The binder covers a mostly helical face of an archaeal HEAT repeat domain-containing protein. Acidic side chains and histidines line the middle of this face, with small hydrophobic patches nearby and a tyrosine and a tryptophan toward the edges.

Target sequence: MFNIVNEYEEFQKCNDGQKMAMMEDFLVIALNDGNVVDWVRLFLQIAQTDSSPCVKHEAAFNTGQVFAKYDGGNELENISEEIAHGFCQIVENDESLVMKHETMESMGDAGFDTPEVRALLYKYSQDENYDVANTAQISYWQITGEGFD

Starting design, a 92-residue minibinder: MSIEEIAEEIMEKIRSHADSDDFEDVIDEVMEFIEEKAEEVGVKDEIYFKALKRAEDAIEELEDADEEERKEIVRRIQRLISELFLFIEEAQ

Predicted structure:
Amino acid sequence: MFNIVNEYEEFQKCNDGQKMAMMEDFLVIALNDGNVVDWVRLFLQIAQTDSSPCVKHEAAFNTGQVFAKYDGGNELENISEEIAHGFCQIVENDESLVMKHETMESMGDAGFDTPEVRALLYKYSQDENYDVANTAQISYWQITGEGFD
Amino acid sequence: MSIEEIAEEIMEKIRSHADSDDFEDVIDEVMEFIEEKAEEVGVKDEIYFKALKRAEDAIEELEDADEEERKEIVRRIQRLISELFLFIEEAQ
Repeated sequence: MFNIVNEYEEFQKCNDGQKMAMMEDFLVIALNDGNVVDWVRLFLQIAQTDSSPCVKHEAAFNTGQVFAKYDGGNELENISEEIAHGFCQIVENDESLVMKHETMESMGDAGFDTPEVRALLYKYSQDENYDVANTAQISYWQITGEGFD
Repeated sequence: MSIEEIAEEIMEKIRSHADSDDFEDVIDEVMEFIEEKAEEVGVKDEIYFKALKRAEDAIEELEDADEEERKEIVRRIQRLISELFLFIEEAQ
């Protein structure tokens, strides 16, 4: 079992390229380790706080992949709303179009079906940026089974 | 025509062919265009290359997909292609 505190301490000392490689390893560990909830919370923290848009992007990607692929039990259901709320805050507050894209894509892949997520994806489905709008529309459809028009 | 206008037209074409037998041919043409354009404008962002590989992997998954799996894979491809255009826009 990996010590998440130590892993994150070493991660924070790395340059962006090293961090990107570590994010790939962290996904594999999260899916196979008994600490899946702690790893998902760490991914949310990285998506919220890292200085690199690329690293933040991969943290959001990893979160979606864990929710989509994890089959070890029901632990993720207990934190789903917590993580979904955190992702909604990222989409609202992060200026990066790339970060908005991946966070909304991961909401769809994770299947976050809450009133807050539905409202957020509806709002961004009307965005002026074609990629933000497209991503929001597809993730909304993925969650609800409905298109907007 | 701007890249944004091209991307919008391409995304509409992809949507209109999402359920058709020729979807893979449409996607192959779009991927070829994207790679040519990305090289032309000099895209260097590491996430572009990760998204490109993820799109290529998703296209390979279509080969063995059943109808429900296909719907999921098509959604992934649509979002990935849209993201690839965003990187091209930013690089020009």

All structures and binding outcomes here are computational estimates, and none has been measured. The binder meets the target mainly through helices 3 and 4, with helix 1 resting on target Tyr130. Each round makes one or more swaps in the reference, the best design so far, which is initially the starting design.

In round 1, the E72Q form of the binder is predicted to grip the target about as tightly as the reference. Glu72, on helix 4, has no steady partner, and the glutamine only grazes target Gln142. Removing a charge at this fringe seems to matter little, and the swap is not kept.

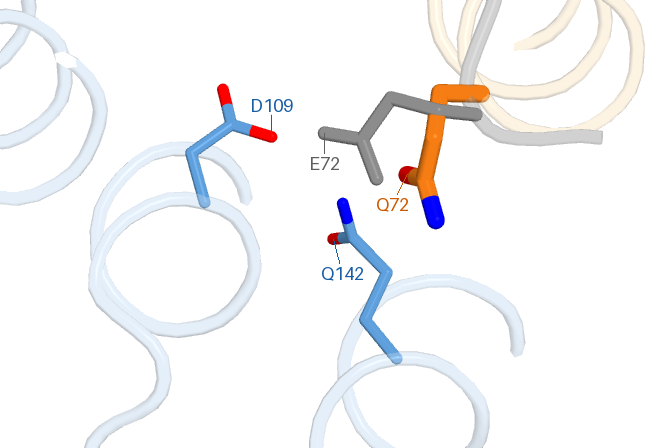
E72Q near target Asp109 and Gln142, with the old side chain gray, the new one orange and target residues blue. In every panel, a dashed line is a polar contact in that particular model; a bond that most other predictions lack is treated as absent in the text.

Round 2 combines E4M, R15Q and I47Q, and the estimated affinity falls far below that of the reference. On helix 1, Met4 lies against target Tyr130 as the glutamate did, and position 15 stays marginal. On helix 3, Ile47 sits against target Met20, Cys54, His57 and Glu58, while glutamine keeps only Cys54 and His57, hydrogen bonding to the cysteine's backbone. A polar amide may suit this partly hydrophobic spot poorly, though the swaps share the blame.

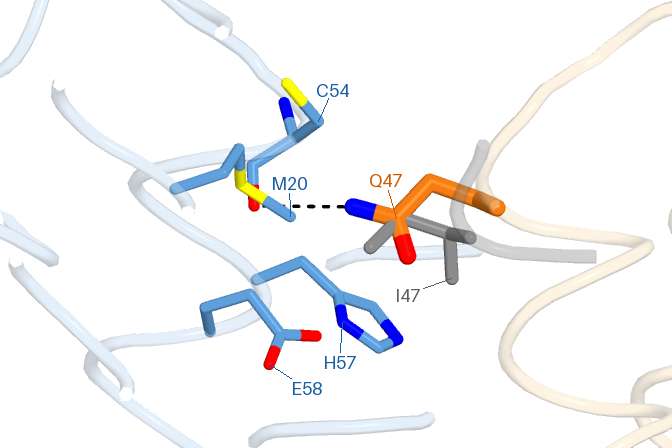
I47Q beside target Met20, Cys54, His57 and Glu58.

Round 3 evaluates K50L, which neither helps nor hurts predicted binding. Lys50, on helix 3, forms a salt bridge with target Glu24 and leans on Met20 and Glu58; leucine retains only Glu58. The bridge appears dispensable, perhaps because exposed charges are nearly as well satisfied by water. The reference stands.

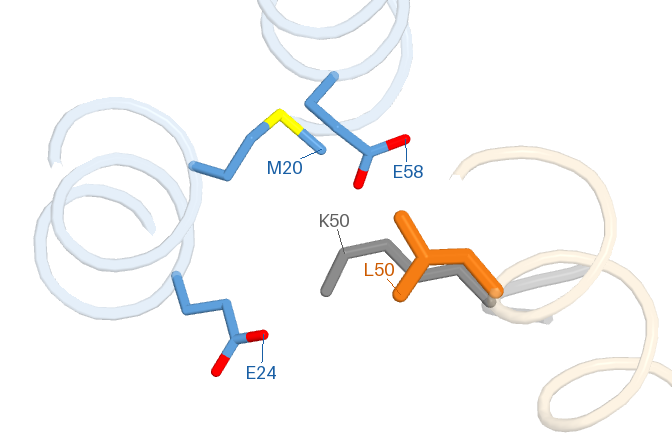
K50L with target Met20, Glu24 and Glu58.

In round 4, the form carrying E4Q, R75A and E83Q grips the target more tightly in the prediction. Gln4 stays on target Tyr130. On helix 4, shortening Arg75 to alanine gives up target Ile138 and Gln142 but keeps Trp141, which binder Lys71 now reaches too. Gln83 preserves the hydrogen bond to target His57, loses the one to His101, and no longer holds a negative charge near Glu102 and Glu105. Less repulsion or less bulk could explain the gain, but no swap is isolated. All three enter the reference.

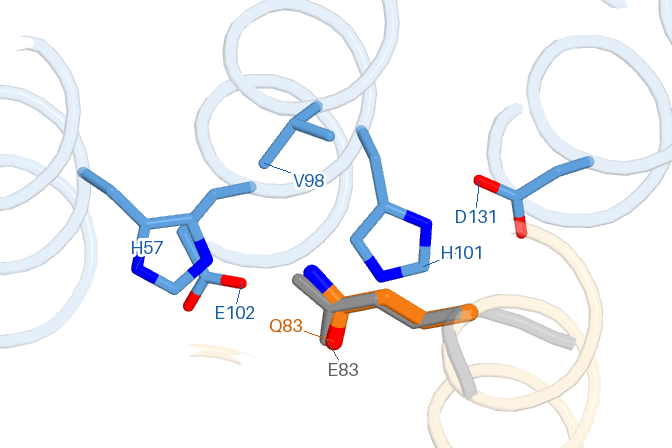
E83Q among target His57, Val98, His101, Glu102 and Asp131.

Round 5 makes I47L, and the estimated affinity is higher than that of the reference. Leucine stays on target Cys54 and His57 and lets go of Glu58. Elsewhere, binder Arg79 gains a salt bridge to target Glu105, and binder Ser82 a hydrogen bond to target Asn134. Leucine keeps the hydrophobic character with different branching, which may let the helices seat better. This becomes the reference.

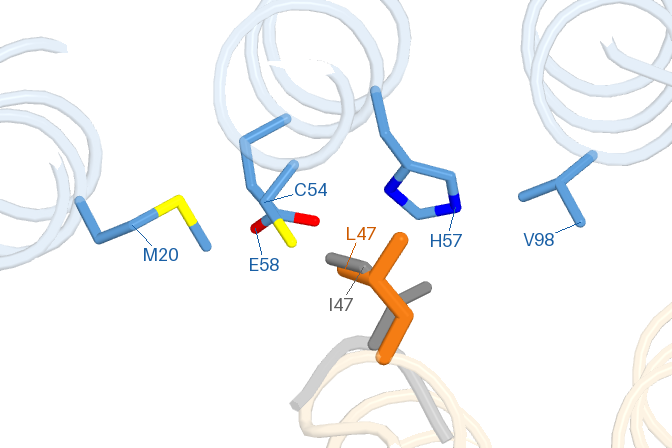
I47L with target Met20, Cys54, His57, Glu58 and Val98.

Round 6 tests S82N, which badly hurts predicted binding. Ser82, on helix 4, hydrogen bonds to target Asp131 and Asn134. Asparagine holds only Asn134, and binder Arg79 loses its bridge to target Glu105. The site seems to need a hydroxyl close to the backbone, which a longer amide cannot imitate.

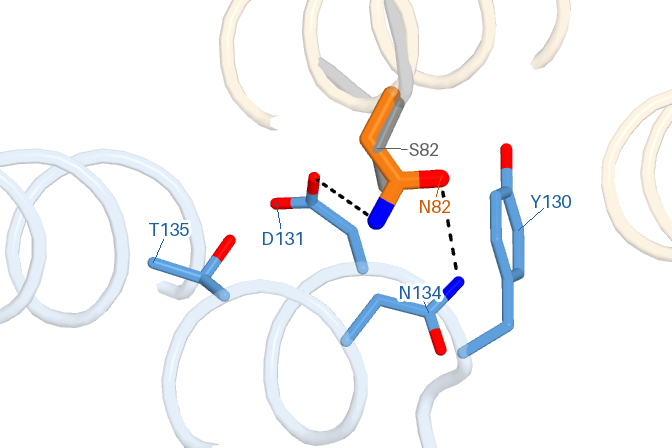
S82N beside target Tyr130, Asp131, Asn134 and Thr135.

In round 7, the A7P, E8P and L86Y form is expected to grip the target far less tightly. In the reference, Ala7 and, faintly, Glu8 touch target Tyr130, while Leu86 on helix 4 rests on target Leu97 and Asp131. The variant cannot be placed reliably on the target, so its contacts are unknown. Adjacent prolines probably disrupt helix 1, since proline lacks the backbone hydrogen a helix needs, and the bulky tyrosine cannot be judged separately.

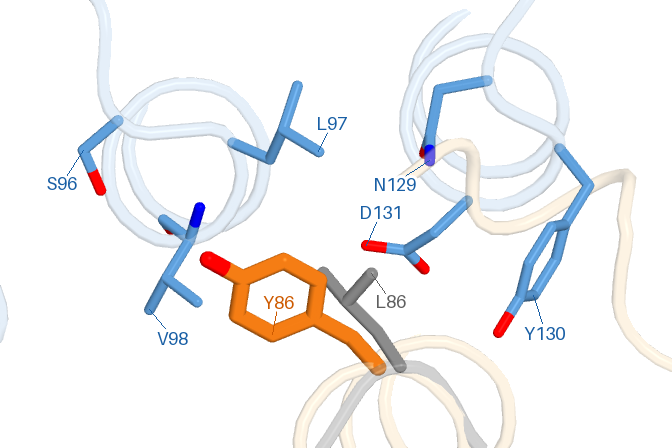
L86Y, with the variant laid onto the reference pose, near target Leu97, Val98, Tyr130 and Asp131.

Round 8 brings I3L, Q4D and E89Q, with an estimated affinity below that of the reference. Leu3 loses the isoleucine's faint touch on target Tyr130, and the short Asp4 scarcely reaches the ring that glutamine lay against. Near the binder's C-terminus, Gln89 keeps the glutamate's hydrogen bond to that tyrosine and adds packing. Binder Ser82 also loses its bond to target Asn134. A looser hold by helix 1 is one plausible cause.

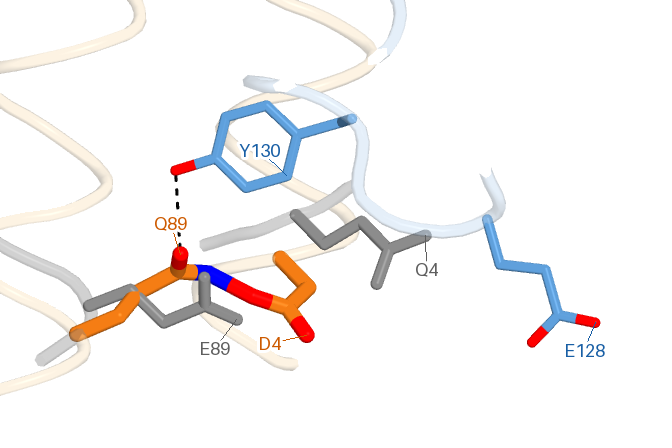
E89Q and Q4D with target Glu128 and Tyr130.

Round 9 evaluates Q4E, A75R and Q83S, which together hurt predicted binding. The first two restore starting residues: Glu4 still lies on target Tyr130, while Arg75 reaches Ile138, Gln142 and Phe148 but leaves Trp141, as does binder Lys71. Ser83 stays against target His101 but is apparently too short to hydrogen bond to His57. Either loss could contribute.

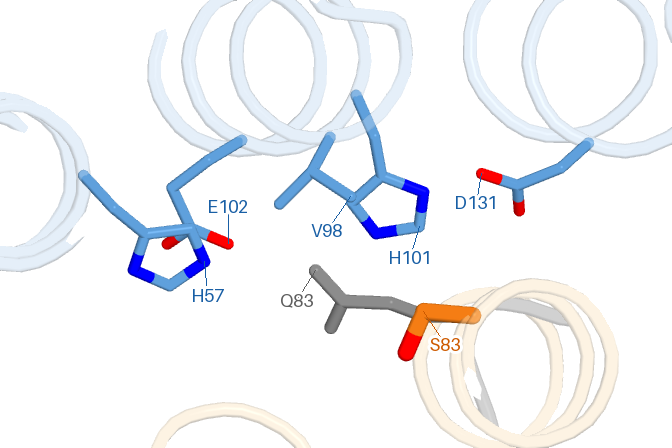
Q83S among target His57, Val98, His101, Glu102 and Asp131.

In round 10, the form with R54L, R79M and F87Q has a weaker modelled grip. Binder Arg54, on helix 3, pairs with target Glu58 and lies on Phe61; leucine does neither. Met79 preserves the arginine's packing on target Glu105, Thr135 and Ile138, but cannot make its salt bridges to Glu105 and Asp109 or its hydrogen bonds to Ser139 and Gln142. Gln87 only brushes target Val98, which phenylalanine covered. Stripping positive charge from opposite an acidic surface is a likely cost, though not an isolated one.

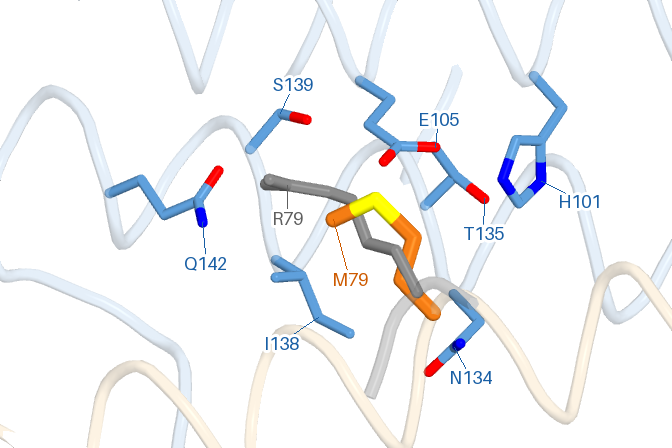
R79M with target Glu105, Thr135, Ile138, Ser139 and Gln142.

Round 11 joins K50I, S82N and Q83M, and the estimated affinity is far lower than that of the reference. Ile50 loses the bridge to target Glu24. Asn82 touches target Asp131 and Asn134 without hydrogen bonding to either, and Met83 keeps His101 but drops the bonds to His57 and Asp131. S82N alone causes a large predicted loss, so it may account for much of this one.

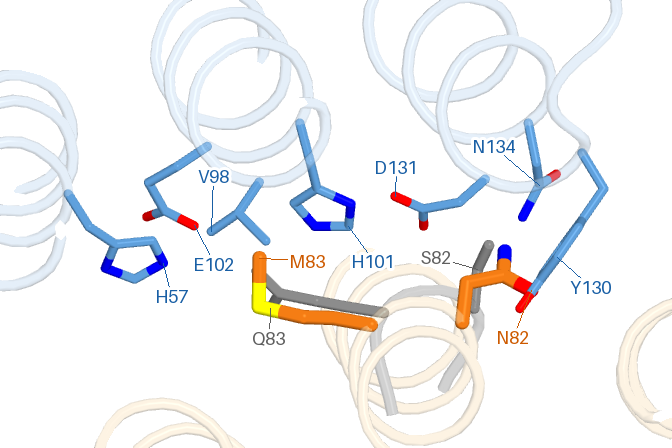
Q83M and S82N near target His57, His101, Asp131 and Asn134.

Round 12 tests E72S, A75L and L86K, which hurt computed binding. Ser72 keeps the hydrogen bond that Glu72 now makes to target Gln142, and Leu75 adds target Ile138 to the alanine's contacts. Lys86 leaves target Leu97 and lies along Asn129, Tyr130 and Asp131. Trading a hydrophobic contact for a charged side chain may be the cost, although binder Lys71 and Gln78 also lose their packing.

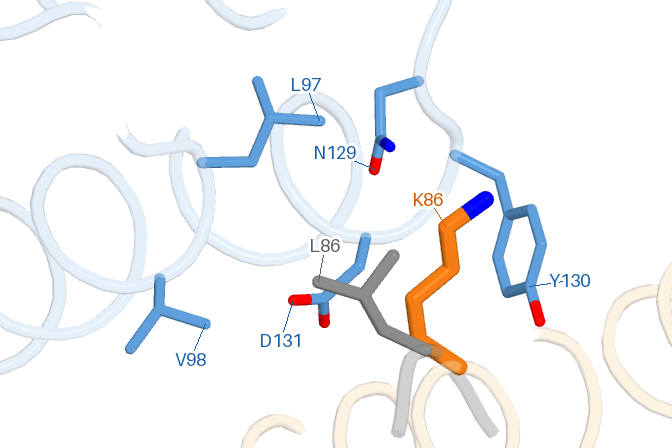
L86K with target Leu97, Val98, Asn129, Tyr130 and Asp131.

In round 13, the Q83H form is predicted to grip about as tightly as the reference. Histidine keeps the hydrogen bond to target His57 and the packing on His101, adding a bond to Asp131 and contact with Val98. It seems a fair substitute for glutamine, but the extra contacts bring no clear gain, and the reference stands.

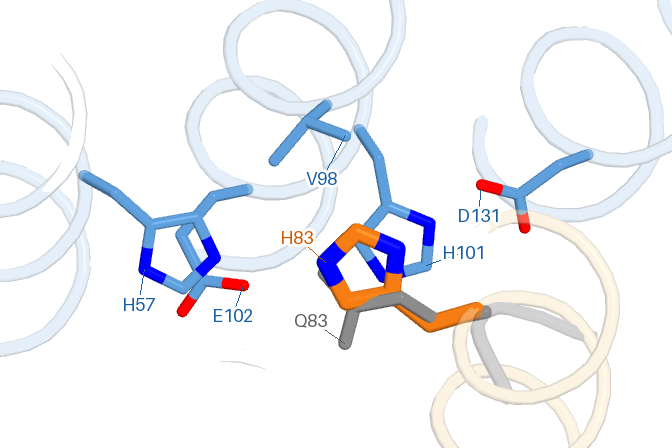
Q83H among target His57, Val98, His101, Glu102 and Asp131.

Round 14 combines R54K, S82A and L86M, and the estimated affinity drops far below that of the reference. Lys54 trades the arginine's bridge to target Glu58 for bridges to Glu102 and Glu105, and Met86 keeps leucine's contacts while adding target Val98. Ala82 cannot hydrogen bond to target Asp131 or Asn134, and binder Gln83 loses its bond to target His57. The missing hydroxyl is the leading suspect, consistent with round 6, but it is not tested alone.

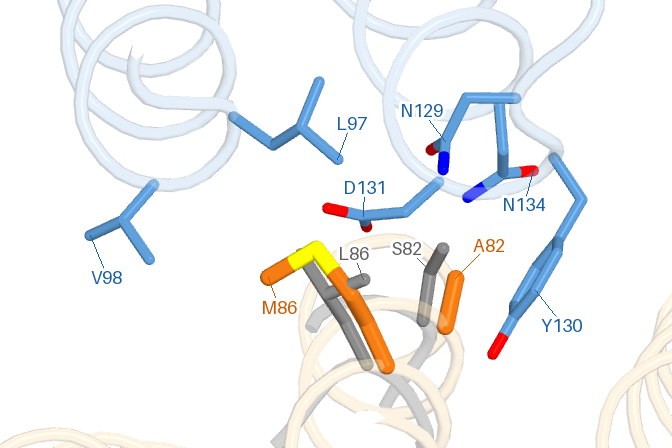
L86M and S82A near target Leu97, Val98, Asp131 and Asn134.

Round 15 evaluates A75L by itself, and it neither helps nor hurts predicted binding. Leucine keeps target Gln142 and exchanges Trp141 for Ile138, while binder Lys71 and Gln78 lose their packing. Gains and losses may cancel, which suggests that the other swaps drive the decline in round 12. Alanine stays.

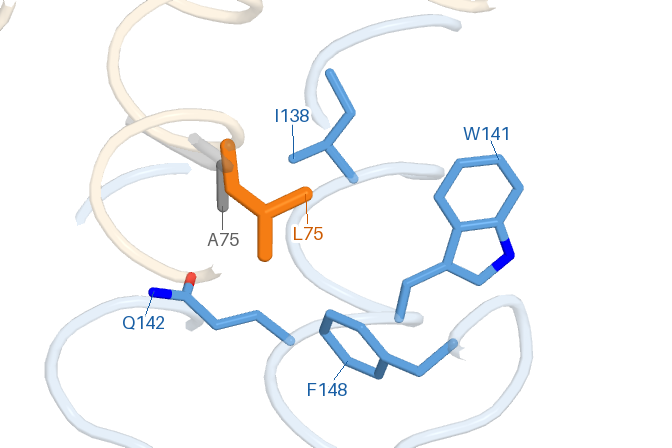
A75L with target Ile138, Trp141, Gln142 and Phe148.

In round 16, the A75V form is predicted to grip far less tightly. Valine touches target Ile138 and Trp141 but not Gln142, and binder Glu72 loses its hydrogen bond to that glutamine. These changes hardly explain so large a drop. Size alone is unlikely, since leucine is tolerated; valine's branching next to the backbone, awkward in a helix, may be responsible.

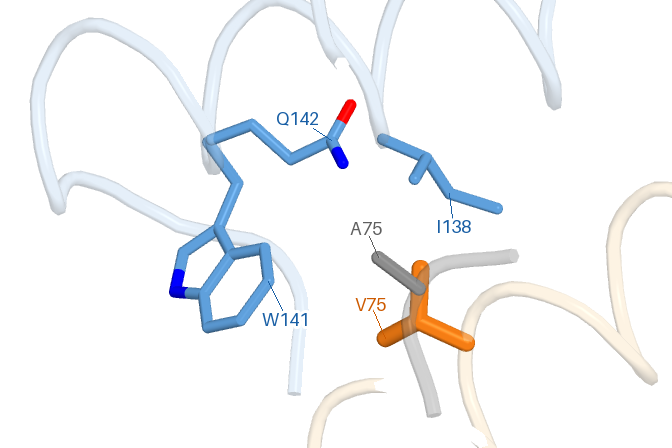
A75V with target Ile138, Trp141 and Gln142.

Round 17 makes A7S, M11Q and Q83E, and the estimated affinity is higher than that of the reference. On helix 1, Ser7 stays on target Tyr130 and adds a hydrogen bond to Asp131. Gln11 lies against target Tyr130 and Asn134, where methionine only grazed Asn134. The restored Glu83 bonds to target His57 and His101, despite again sitting near Glu102 and Glu105, which cautions against crediting round 4 to charge removal. Closer engagement of helix 1 may explain the gain, though no swap is isolated. All three are kept.

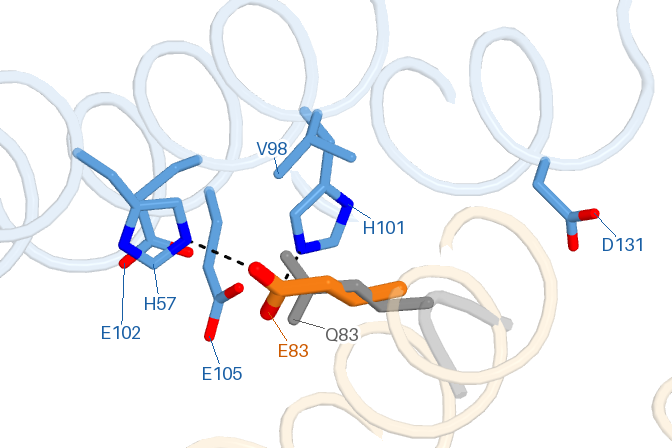
Q83E among target His57, Val98, His101, Glu102, Glu105 and Asp131.

This design is the best overall, with a confidently modelled interface and predicted binding far stronger than at the start. Its net swaps are E4Q, A7S, M11Q, I47L and R75A.

Final design: MSIQEISEEIQEKIRSHADSDDFEDVIDEVMEFIEEKAEEVGVKDELYFKALKRAEDAIEELEDADEEERKEIVARIQRLISELFLFIEEAQ

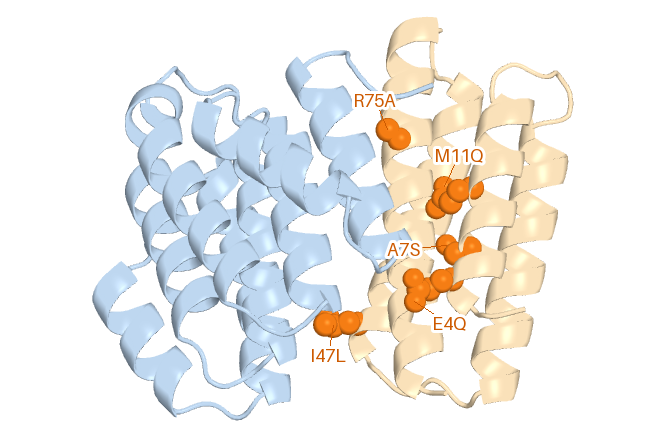
The whole final complex, with the target pale blue, the binder pale orange and side chains that differ from the start as orange spheres.

The predictions favor a binder anchored by helix 4, with serine at 82 bonding to target Asp131 and Asn134, and glutamate, glutamine or histidine at 83 reaching target His57. They favor leucine at 47 against target Cys54 and His57, and alanine or leucine at 75 near target Trp141 and Gln142. With support only from combined swaps, they also favor arginines at 54 and 79 facing the target's acidic residues, hydrophobic side chains at 86 and 87 over target Leu97 and Val98, and Gln4, Ser7 and Gln11 on helix 1 around target Tyr130. Binder positions 50 and 72 appear more forgiving. The clearest things to avoid are asparagine at 82 and valine at 75, followed, less certainly, by prolines in helix 1, glutamine at 47, and swaps that give up the hydrogen bonds at 82 or 83.